An arginine on a helix marks this site on a substrate-binding periplasmic protein from Kordiimonas, offering a binder both a positive charge and a long aliphatic stem. The surrounding surface includes two tryptophans, several serines and a leucine.

The target sequence is: MSHELGKRTGKGAKRLNYKKLFLASLLAIFTSAPSFATPVRLCNSTEFWPPYSFMKNDVMRGIHTQILDAAFADIGLDYELILLPWKRCQDRVAAGELDGIVGISYTEERGALFRFPSHEGEGDAITPLVPKQALSDVEFVVITHADTPAPVSISVATLPEPVGVLLGYRSAGTIAEAGKQAQIVAKQSSLFQMLERRRIASVVALRGAAIHYVSRSEQPLVIHEPALWSTPHFLAFGRNVELDNTSVNRIWQAIANVRGNKGLMAQLQAKVTTELAPCFNEQTTCD

The starting design is a 65-residue minibinder: MKYRVKAFNGNIVIIEPVELGGEKRYKWEIVEVANDVDSITSNEGYLTEDEFEDVQRELDVERIE

Here is the predicted structure of the unmutated complex.
């Protein structure tokens, strides 16, 4: 006598269980599929420019990604960060191969290639009219030794001379073109050592670098306010990508909401400062 | 005679000896921008001989033809 009863019981129970589980699984799959499944693809330079972007243990860090993480989470969107040399980021996004480029300043030429958070421009000069939607204000500051007489105001014309600047920064050329006595220096550490020894009267440097070296110096160095230059840097989007203006404006508004939250920004900046500190110590290196 | 160097910010700089007002100088020019941290308009400047010697000591300067 065959065990057909075991087959019937086993087969019936398996069929009913499998059909119910299969239907539930199919419904869950269909109901869980988002209408927009592809993350926004953002290109970020691989180069070292703290505190905005820097590589640490093969992971992109910095205030730009902290703001992006918070902004995208706030509006329920996902993004993917693609790391390429700066020129390739520009080329790929302009060609519509990637959606956006992280940390780019506005120029008229770039406005023709990328979408920026701006109002209608006037004449030959178009600037983004919504600077609160920038990821950061990239600031160059003036630093002196406390024993150097403070400049009466912060401008290129009032910089105490000689002015220390870094090779390969456009700021170095601008200061020299203004007729200031400049000292061109190869590395940030050498630049601040010269200031500490008062071999130069002032330094023009990025605020992040200034904070790092001034806080660690045994000399009374002073970071002057306001910044010598402050330039908004944006998340900009390609003109030939699938992201429509409504989506792009939502992202820019989410960035502005993060930037306008002083408590959150203080937390994000403190995290970046902590992560960046070992880059200037012997414990870890940043690329 | 020309030199190529990667500056601290990652920008690629070409350096070339020139004479400026009867004095030897080294013209530097940014030829590749590594990132947008420095959106000021000038892409060039000049080094003294002493400044170029310091650059050669502190950075990896490549002679090119």
């Amino acid at each position: 006598m065959s065990h057909e009863l075991g087959k019937r019981t086993g087969k019936g129970a398996k069929r009913l269980n499998y059909k119910k589980l299969f239907l539930a699984s199919l419904l869950a799959i269909f109901t869980s599929a988002p209408s927009f499944a592809t993350p926004v693809r953002l290109c970020n330079s691989t180069e070292f420019w703290p505190p905005y972007s820097f590589m640490k243990n093969d992971v992109m860090r910095g205030i730009h990604t902290q703001i992006l993480d918070a902004a995208f989470a706030d509006i329920g969107l996902d993004y993917e960060l693609i790391l390429l040399p700066w020129k390739r980021c520009q080329d790929r996004v302009a060609a519509g191969e990637l959606d956006g480029i992280v940390g780019i300043s506005y120029t008229e030429e770039r406005g023709a290639l990328f979408r920026f958070p701006s109002h209608e421009g006037e004449g030959d000069a178009i600037t983004p009219l919504v600077p609160k939607q920038a990821l950061s204000d990239v600031e160059f500051v003036v630093i002196t030794h406390a024993d150097t007489p403070a400049p009466v105001s912060i401008s290129v014309a009032t910089l105490p001379e000689p002015v220390g600047v870094l090779l390969g920064y456009r700021s170095a050329g601008t200061i020299a073109e203004a007729g200031k006595q400049a000292q061109i220096v190869a590395k940030q550490s050498s630049l601040f050592q010269m200031l500490e020894r008062r071999r130069i009267a002032s330094v023009v440097a990025l605020r992040g670098a200034a904070i790092h070296y001034v806080s660690r110096s045994e000399q009374p160095l002073v970071i002057h306010e306001p910044a010598l230059w402050s330039t908004p840097h944006f998340l900009a989007f390609g003109r030939n990508v699938e992201l429509d203006n409504t989506s792009v404006n939502r992202i820019w508004q989410a960035i502005a909401n993060v930037r306008g939250n002083k408590g959150l920004m203080a937390q994000l900046q403190a995290k970046v400062t902590t992560e960046l500190a070992p880059c200037f110590n012997e414990q870890t290196t940043c690329d | 005679m020309k030199y190529r160097v990667k500056a601290f910010n990652g920008n690629i700089v070409i350096i070339e000896p020139v004479e400026l007002g009867g004095e030897k100088r080294y013209k530097w020019e940014i030829v590749e921008v590594a990132n947008d941290v420095d959106s000021i308009t000038s892409n060039e400047g000049y080094l003294t001989e002493d400044e170029f010697e310091d650059v050669q000591r502190e950075l990896d300067v490549e002679r090119i033809e």

All structures and binding effects described here are computed, and none has been tested by experiment.

In the starting design, a long binder loop from V33 to N43 runs across target W49, W86 and that arginine, R170. The binder's strands meet target L167 and G168, and its helix lies along target Q183 to S190. Each variant is made from the best design so far, called the parent, and compared with it.

## Variant 1: T41G

Against the parent, T41G is predicted to bind far better. The loop threonine only grazes target T174, and glycine makes similarly faint contact with target R170 and T174. Nearby, however, binder S39 gains a backbone hydrogen bond to target R170, while binder I30 and I40 lose some packing. Glycine's flexibility may let the loop settle more favorably. This variant becomes the parent.

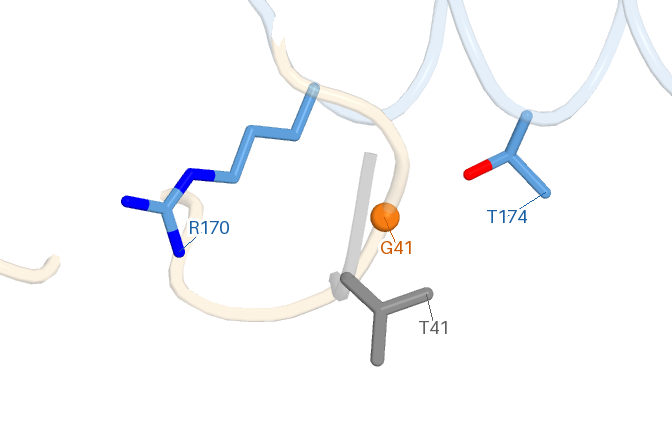
T41G beside target R170 and T174, with the old side chain in gray, the new residue in orange and the target's residues in blue. Only one of the repeated predictions is pictured each time, with dashes for its possible hydrogen bonds; the text follows the consensus of the predictions, so the two can differ.

## Variant 2: A7L

The predicted change in binding for A7L is a large decrease. On the first strand, alanine just reaches target L167 and G168, whereas leucine presses against both. Some contacts form elsewhere, but binder N9 and S39 lose their hydrogen bonds to target G168 and R170, respectively. The added bulk probably displaces its neighbors, and A7 is kept.

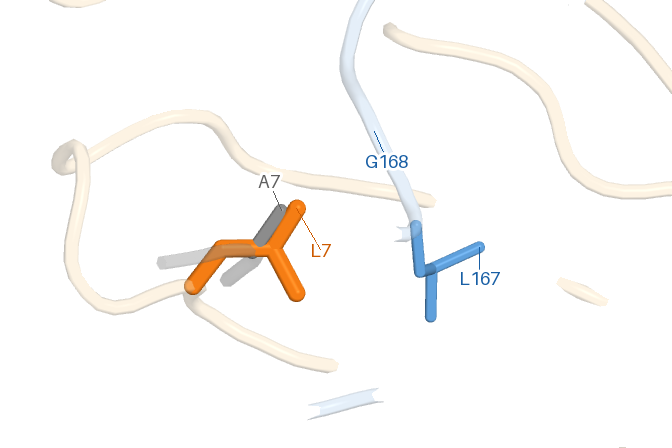
A7L with target L167 and G168.

## Variant 3: N11D, N35S, I40T

Together, N11D, N35S and I40T seem to diminish predicted affinity sharply. On the second strand, binder N11 hydrogen-bonds to the backbone of target G168; aspartate, which lacks the amide donor, loses that bond. In the binder loop, S35 still rests on target W49, and position 40 remains peripheral. The lost bond is a plausible cause, though no substitution is isolated here. The parent stands.

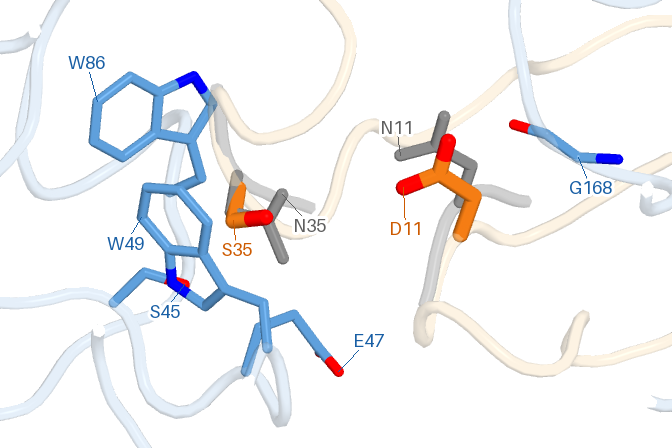
N35S and N11D with target S45, E47, W49, W86 and G168.

## Variant 4: F8E, I40P, G41K

With F8E, I40P and G41K, predicted affinity is essentially unaltered. All three lie in binder loops. Where F8 lay against target Q188, glutamate bonds to that residue's backbone and contacts target K187. Proline fits more closely against target T174 and W229, while lysine only brushes T174. Binder V37 and D38 lose contacts, so gains and losses may cancel. None is carried forward.

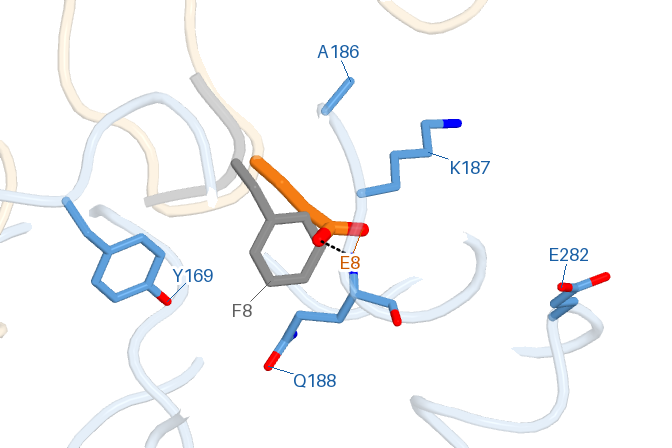
F8E with target Y169, A186, K187 and Q188.

## Variant 5: N35D

N35D is modeled as a worse binder than the parent. Both loop side chains lie against target W49, so the contacts do not explain the difference. One possibility is that a negative charge is unwelcome near target E47. Binder N35 stays.

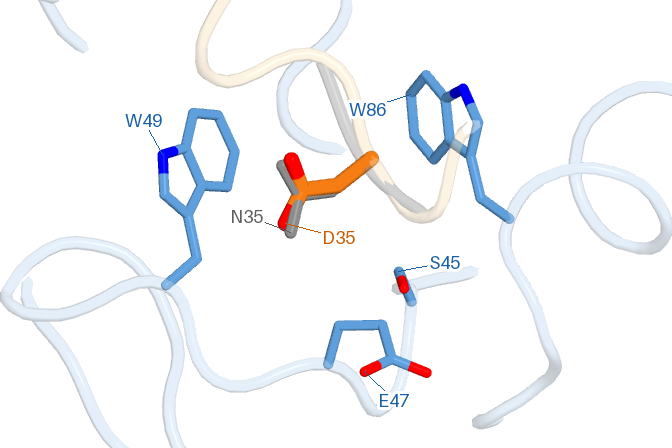
N35D with target S45, E47, W49 and W86.

## Variant 6: V37M

For V37M, the computed change in binding is an increase. This loop position contacts target W49 and L206 both before and after the substitution. With no new partner to account for the gain, a reasonable inference is that the longer, flexible methionine fills the same hydrophobic space more snugly. M37 passes into the new parent.

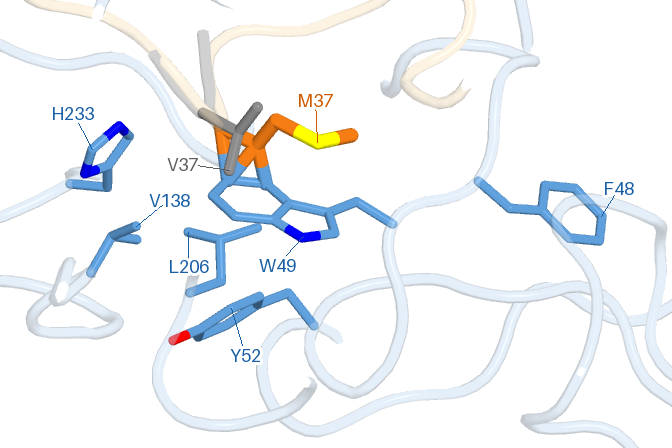
V37M among target F48, W49, Y52, V138, L206 and H233.

## Variant 7: G41L, V55F, L59N

The combination of G41L, V55F and L59N appears to reduce modeled affinity greatly. In the parent, loop residue G41 sits near target R170, helix residue V55 rests on target L167, and L59, just past the helix, covers target A186 and K187. The variant cannot be placed reliably on the target, so its contacts are unknown. Crowding or lost hydrophobic packing could contribute, and the parent is retained.

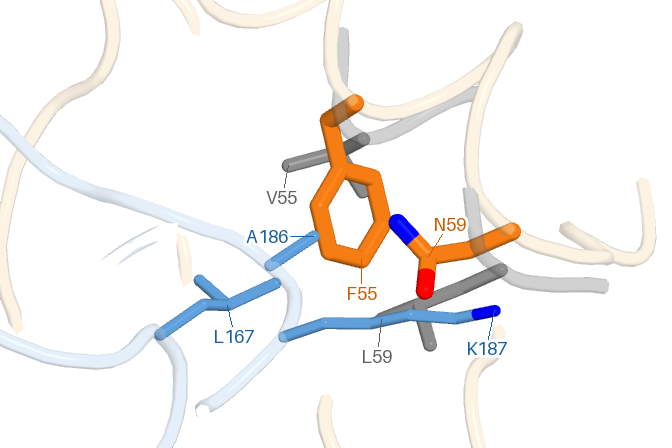
V55F and L59N, overlaid on the parent's pose, with target L167, A186 and K187.

## Variant 8: F8D, V33E, S42P

Predicted affinity is improved with F8D, V33E and S42P, all in binder loops. Aspartate replaces phenylalanine's packing against target Q188 with hydrogen bonds to its backbone and side chain, and also contacts target K187. Glutamate trades valine's contact with target W86 for a salt bridge to target R170.

Proline gives up serine's hydrogen bonds but lies against target G173, T174 and E177, and may stiffen the loop. Binder G41 takes over from S39 in making a backbone bond to target R170. The credit cannot be divided among the three substitutions, and all enter the parent.

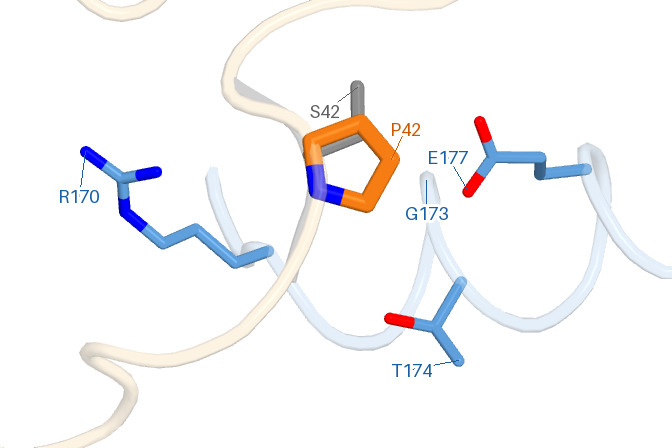
S42P with target R170, G173, T174 and E177.

## Variant 9: V5Y

Relative to the parent, V5Y is expected to bind less well. Valine on the first strand lightly touches target L167, whereas tyrosine finds no stable partner. So small a loss explains little; the large ring may instead disturb the binder's own packing. V5 is kept.

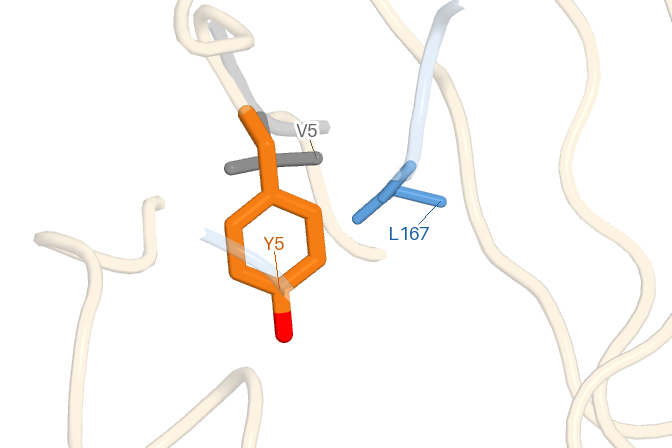
V5Y with target L167.

## Variant 10: I30T

I30T brings no appreciable change in predicted binding. On the third strand, isoleucine's packing against target G168 gives way to a hydrogen bond from threonine to the same residue's backbone. Elsewhere the binder gains some packing and loses some hydrogen bonding, apparently an even exchange. The parent keeps I30.

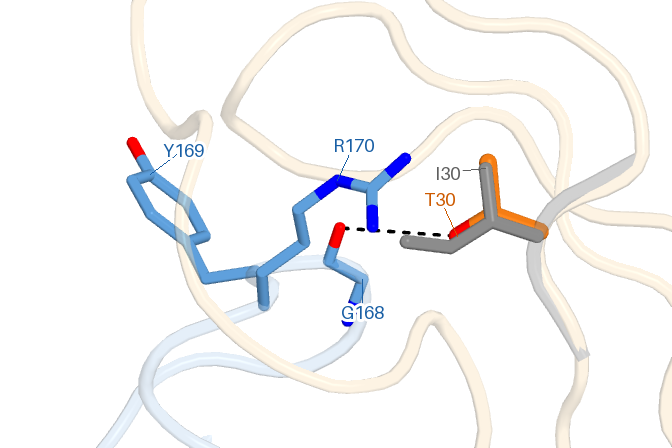
I30T with target G168, Y169 and R170.

## Variant 11: I40T

I40T alone seems to leave predicted affinity intact. Both loop side chains merely skim target R170 and T174, so little appears to depend on the isoleucine. This suggests that the decline in variant 3 owes more to N11D or N35S, although the parent has since changed. The substitution is not adopted.

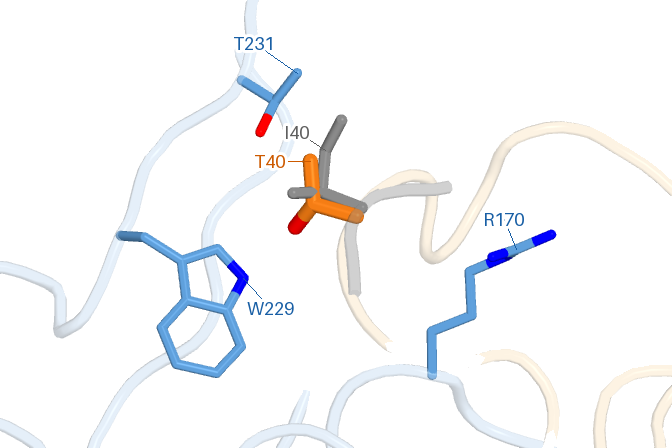
I40T with target R170, W229 and T231.

## Variant 12: E33Y

Modeled affinity is about the same with E33Y. The loop glutamate's salt bridge to target R170 is replaced by tyrosine packing against that arginine, and binder S39 regains its backbone bond there. Aromatic rings often pair well with arginine, but the bridge may also have been worth little. E33 remains.

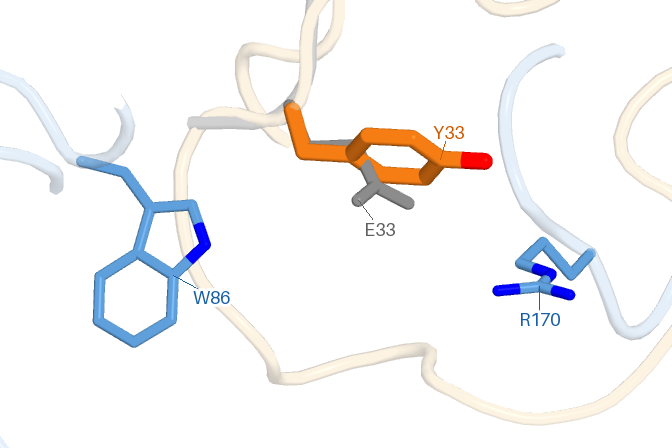
E33Y with target W86 and R170.

## Variant 13: E33P

E33P is predicted to be roughly equivalent to the parent. Proline forfeits the salt bridge to target R170 and scarcely reaches target W86, while binder D38 loses a hydrogen bond to target S171. Since glutamate, tyrosine and proline fare alike, the bridge is probably dispensable. The parent is unchanged.

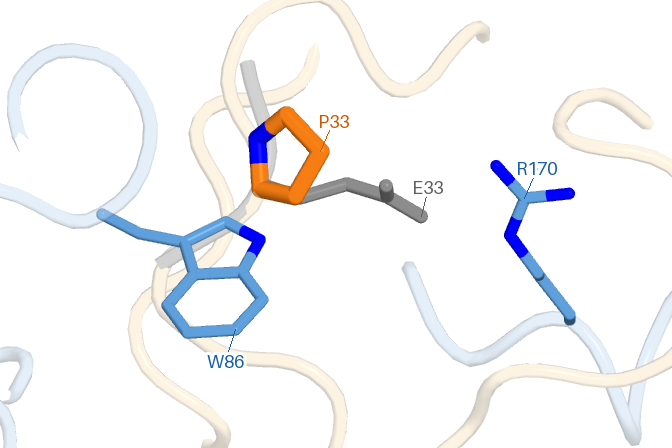
E33P with target W86 and R170.

## Variant 14: D36I

The computed effect of D36I is a decrease in binding. This loop aspartate forms a salt bridge with target R110 and hydrogen bonds to the backbone and side chain of target S105. Isoleucine contacts target W49 and W86 but cannot supply those polar interactions, and binder K6, D8 and A34 lose polar contacts too. Hydrophobic contact seems a poor substitute for a carboxylate with matched partners, and D36 stays.

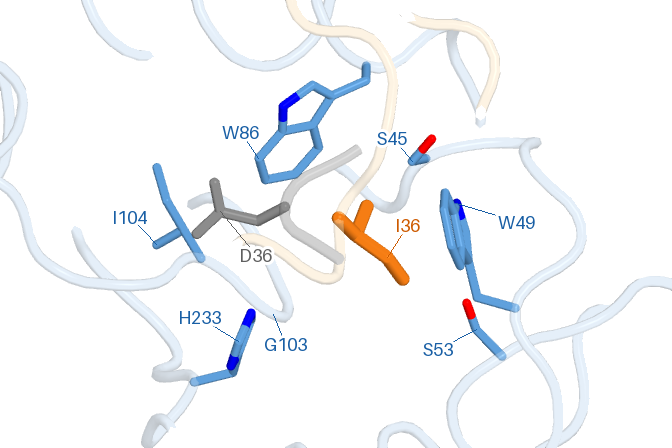
D36I with target S45, W49, W86, I104 and H233.

## Variant 15: I30D, G41Q, P42N

Combined, I30D, G41Q and P42N seem to weaken predicted affinity severely. The strand aspartate still touches target G168, but neither new loop residue holds a steady contact. Glycine's backbone bond to target R170 disappears, as does proline's packing on target G173, T174 and E177, and binder M37 leaves target L206. Part of the loop appears to lift away, though no single substitution can be blamed. None is kept.

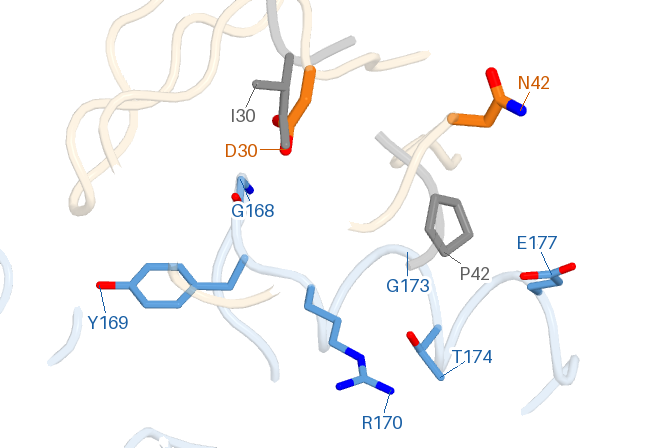
P42N and I30D with target G168, R170, G173, T174 and E177.

## Variant 16: E51F

Expected affinity is compromised by E51F. From the binder helix, glutamate both contacts target I184 and hydrogen-bonds to its backbone. Phenylalanine lies against target Q183 and I184 without that bond, and binder W28 loses contact with target A172. The ring may be covering a backbone group that needs a polar partner. E51 is retained.

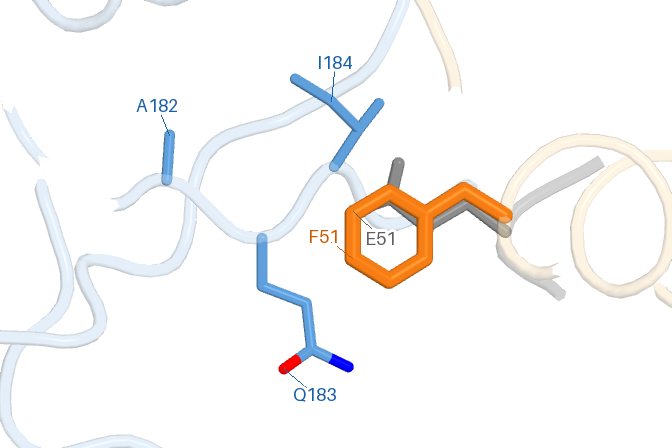
E51F with target A182, Q183 and I184.

## Variant 17: E33Q, D38L, N43H

Against the parent, the variant carrying E33Q, D38L and N43H is predicted to bind worse. In the binder loop, leucine keeps aspartate's packing on target F140 and R170 but loses its hydrogen bonds to target R170 and S171. Glutamine drops the salt bridge to R170, while histidine gains a hydrogen bond there. Because position 33 tolerates other replacements, D38L is the likeliest cause, although it is not tested alone. The parent stands.

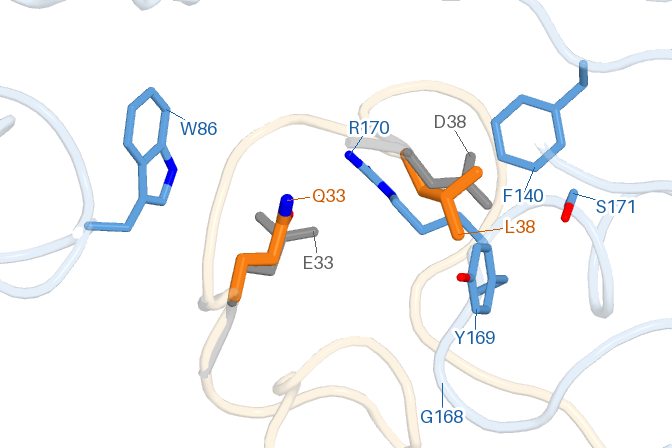
D38L and E33Q with target W86, F140, Y169, R170 and S171.

## What the target asks of a binder

The best design overall is variant 8, which carries F8D, V33E, V37M, T41G and S42P. It is predicted to bind far better than the starting design, and its interface is modeled with confidence.

Its sequence is: MKYRVKADNGNIVIIEPVELGGEKRYKWEIVEEANDMDSIGPNEGYLTEDEFEDVQRELDVERIE

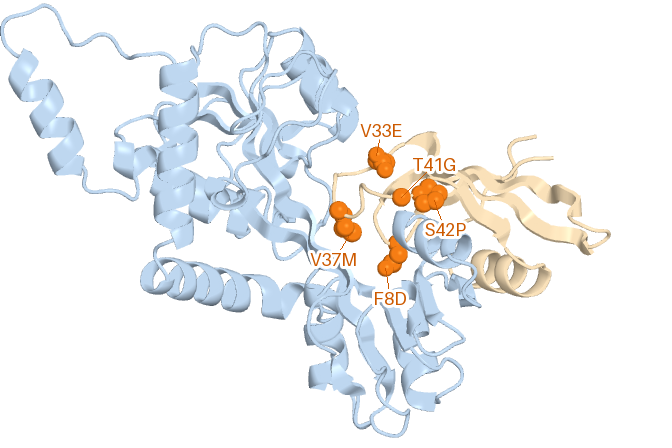
The final complex, with the target in pale blue, the binder in pale orange and side chains that differ from the start as orange spheres.

The predictions favor a binder loop with a hydrophobic residue between two aspartates. Binder D36 pairs with target S105 and R110, M37 lies against target W49, Y169 and L206, and D38 bonds to the backbone of target R170 and S171. Further along, they favor glycine over threonine at binder position 41, although lysine is tolerated there in one combination. Binder P42 and D8 are supported only as part of a group, while positions 33 and 40 accept varied side chains.

Away from this loop, the models prefer compact side chains at binder positions 5 and 7, near target L167, and polar residues that reach the target backbone, such as binder E51 and probably N9 and N11. They disfavor bulk at positions 5 and 7, aspartate at 35, and hydrophobic replacements for the carboxylates at 36, 51 and probably 38.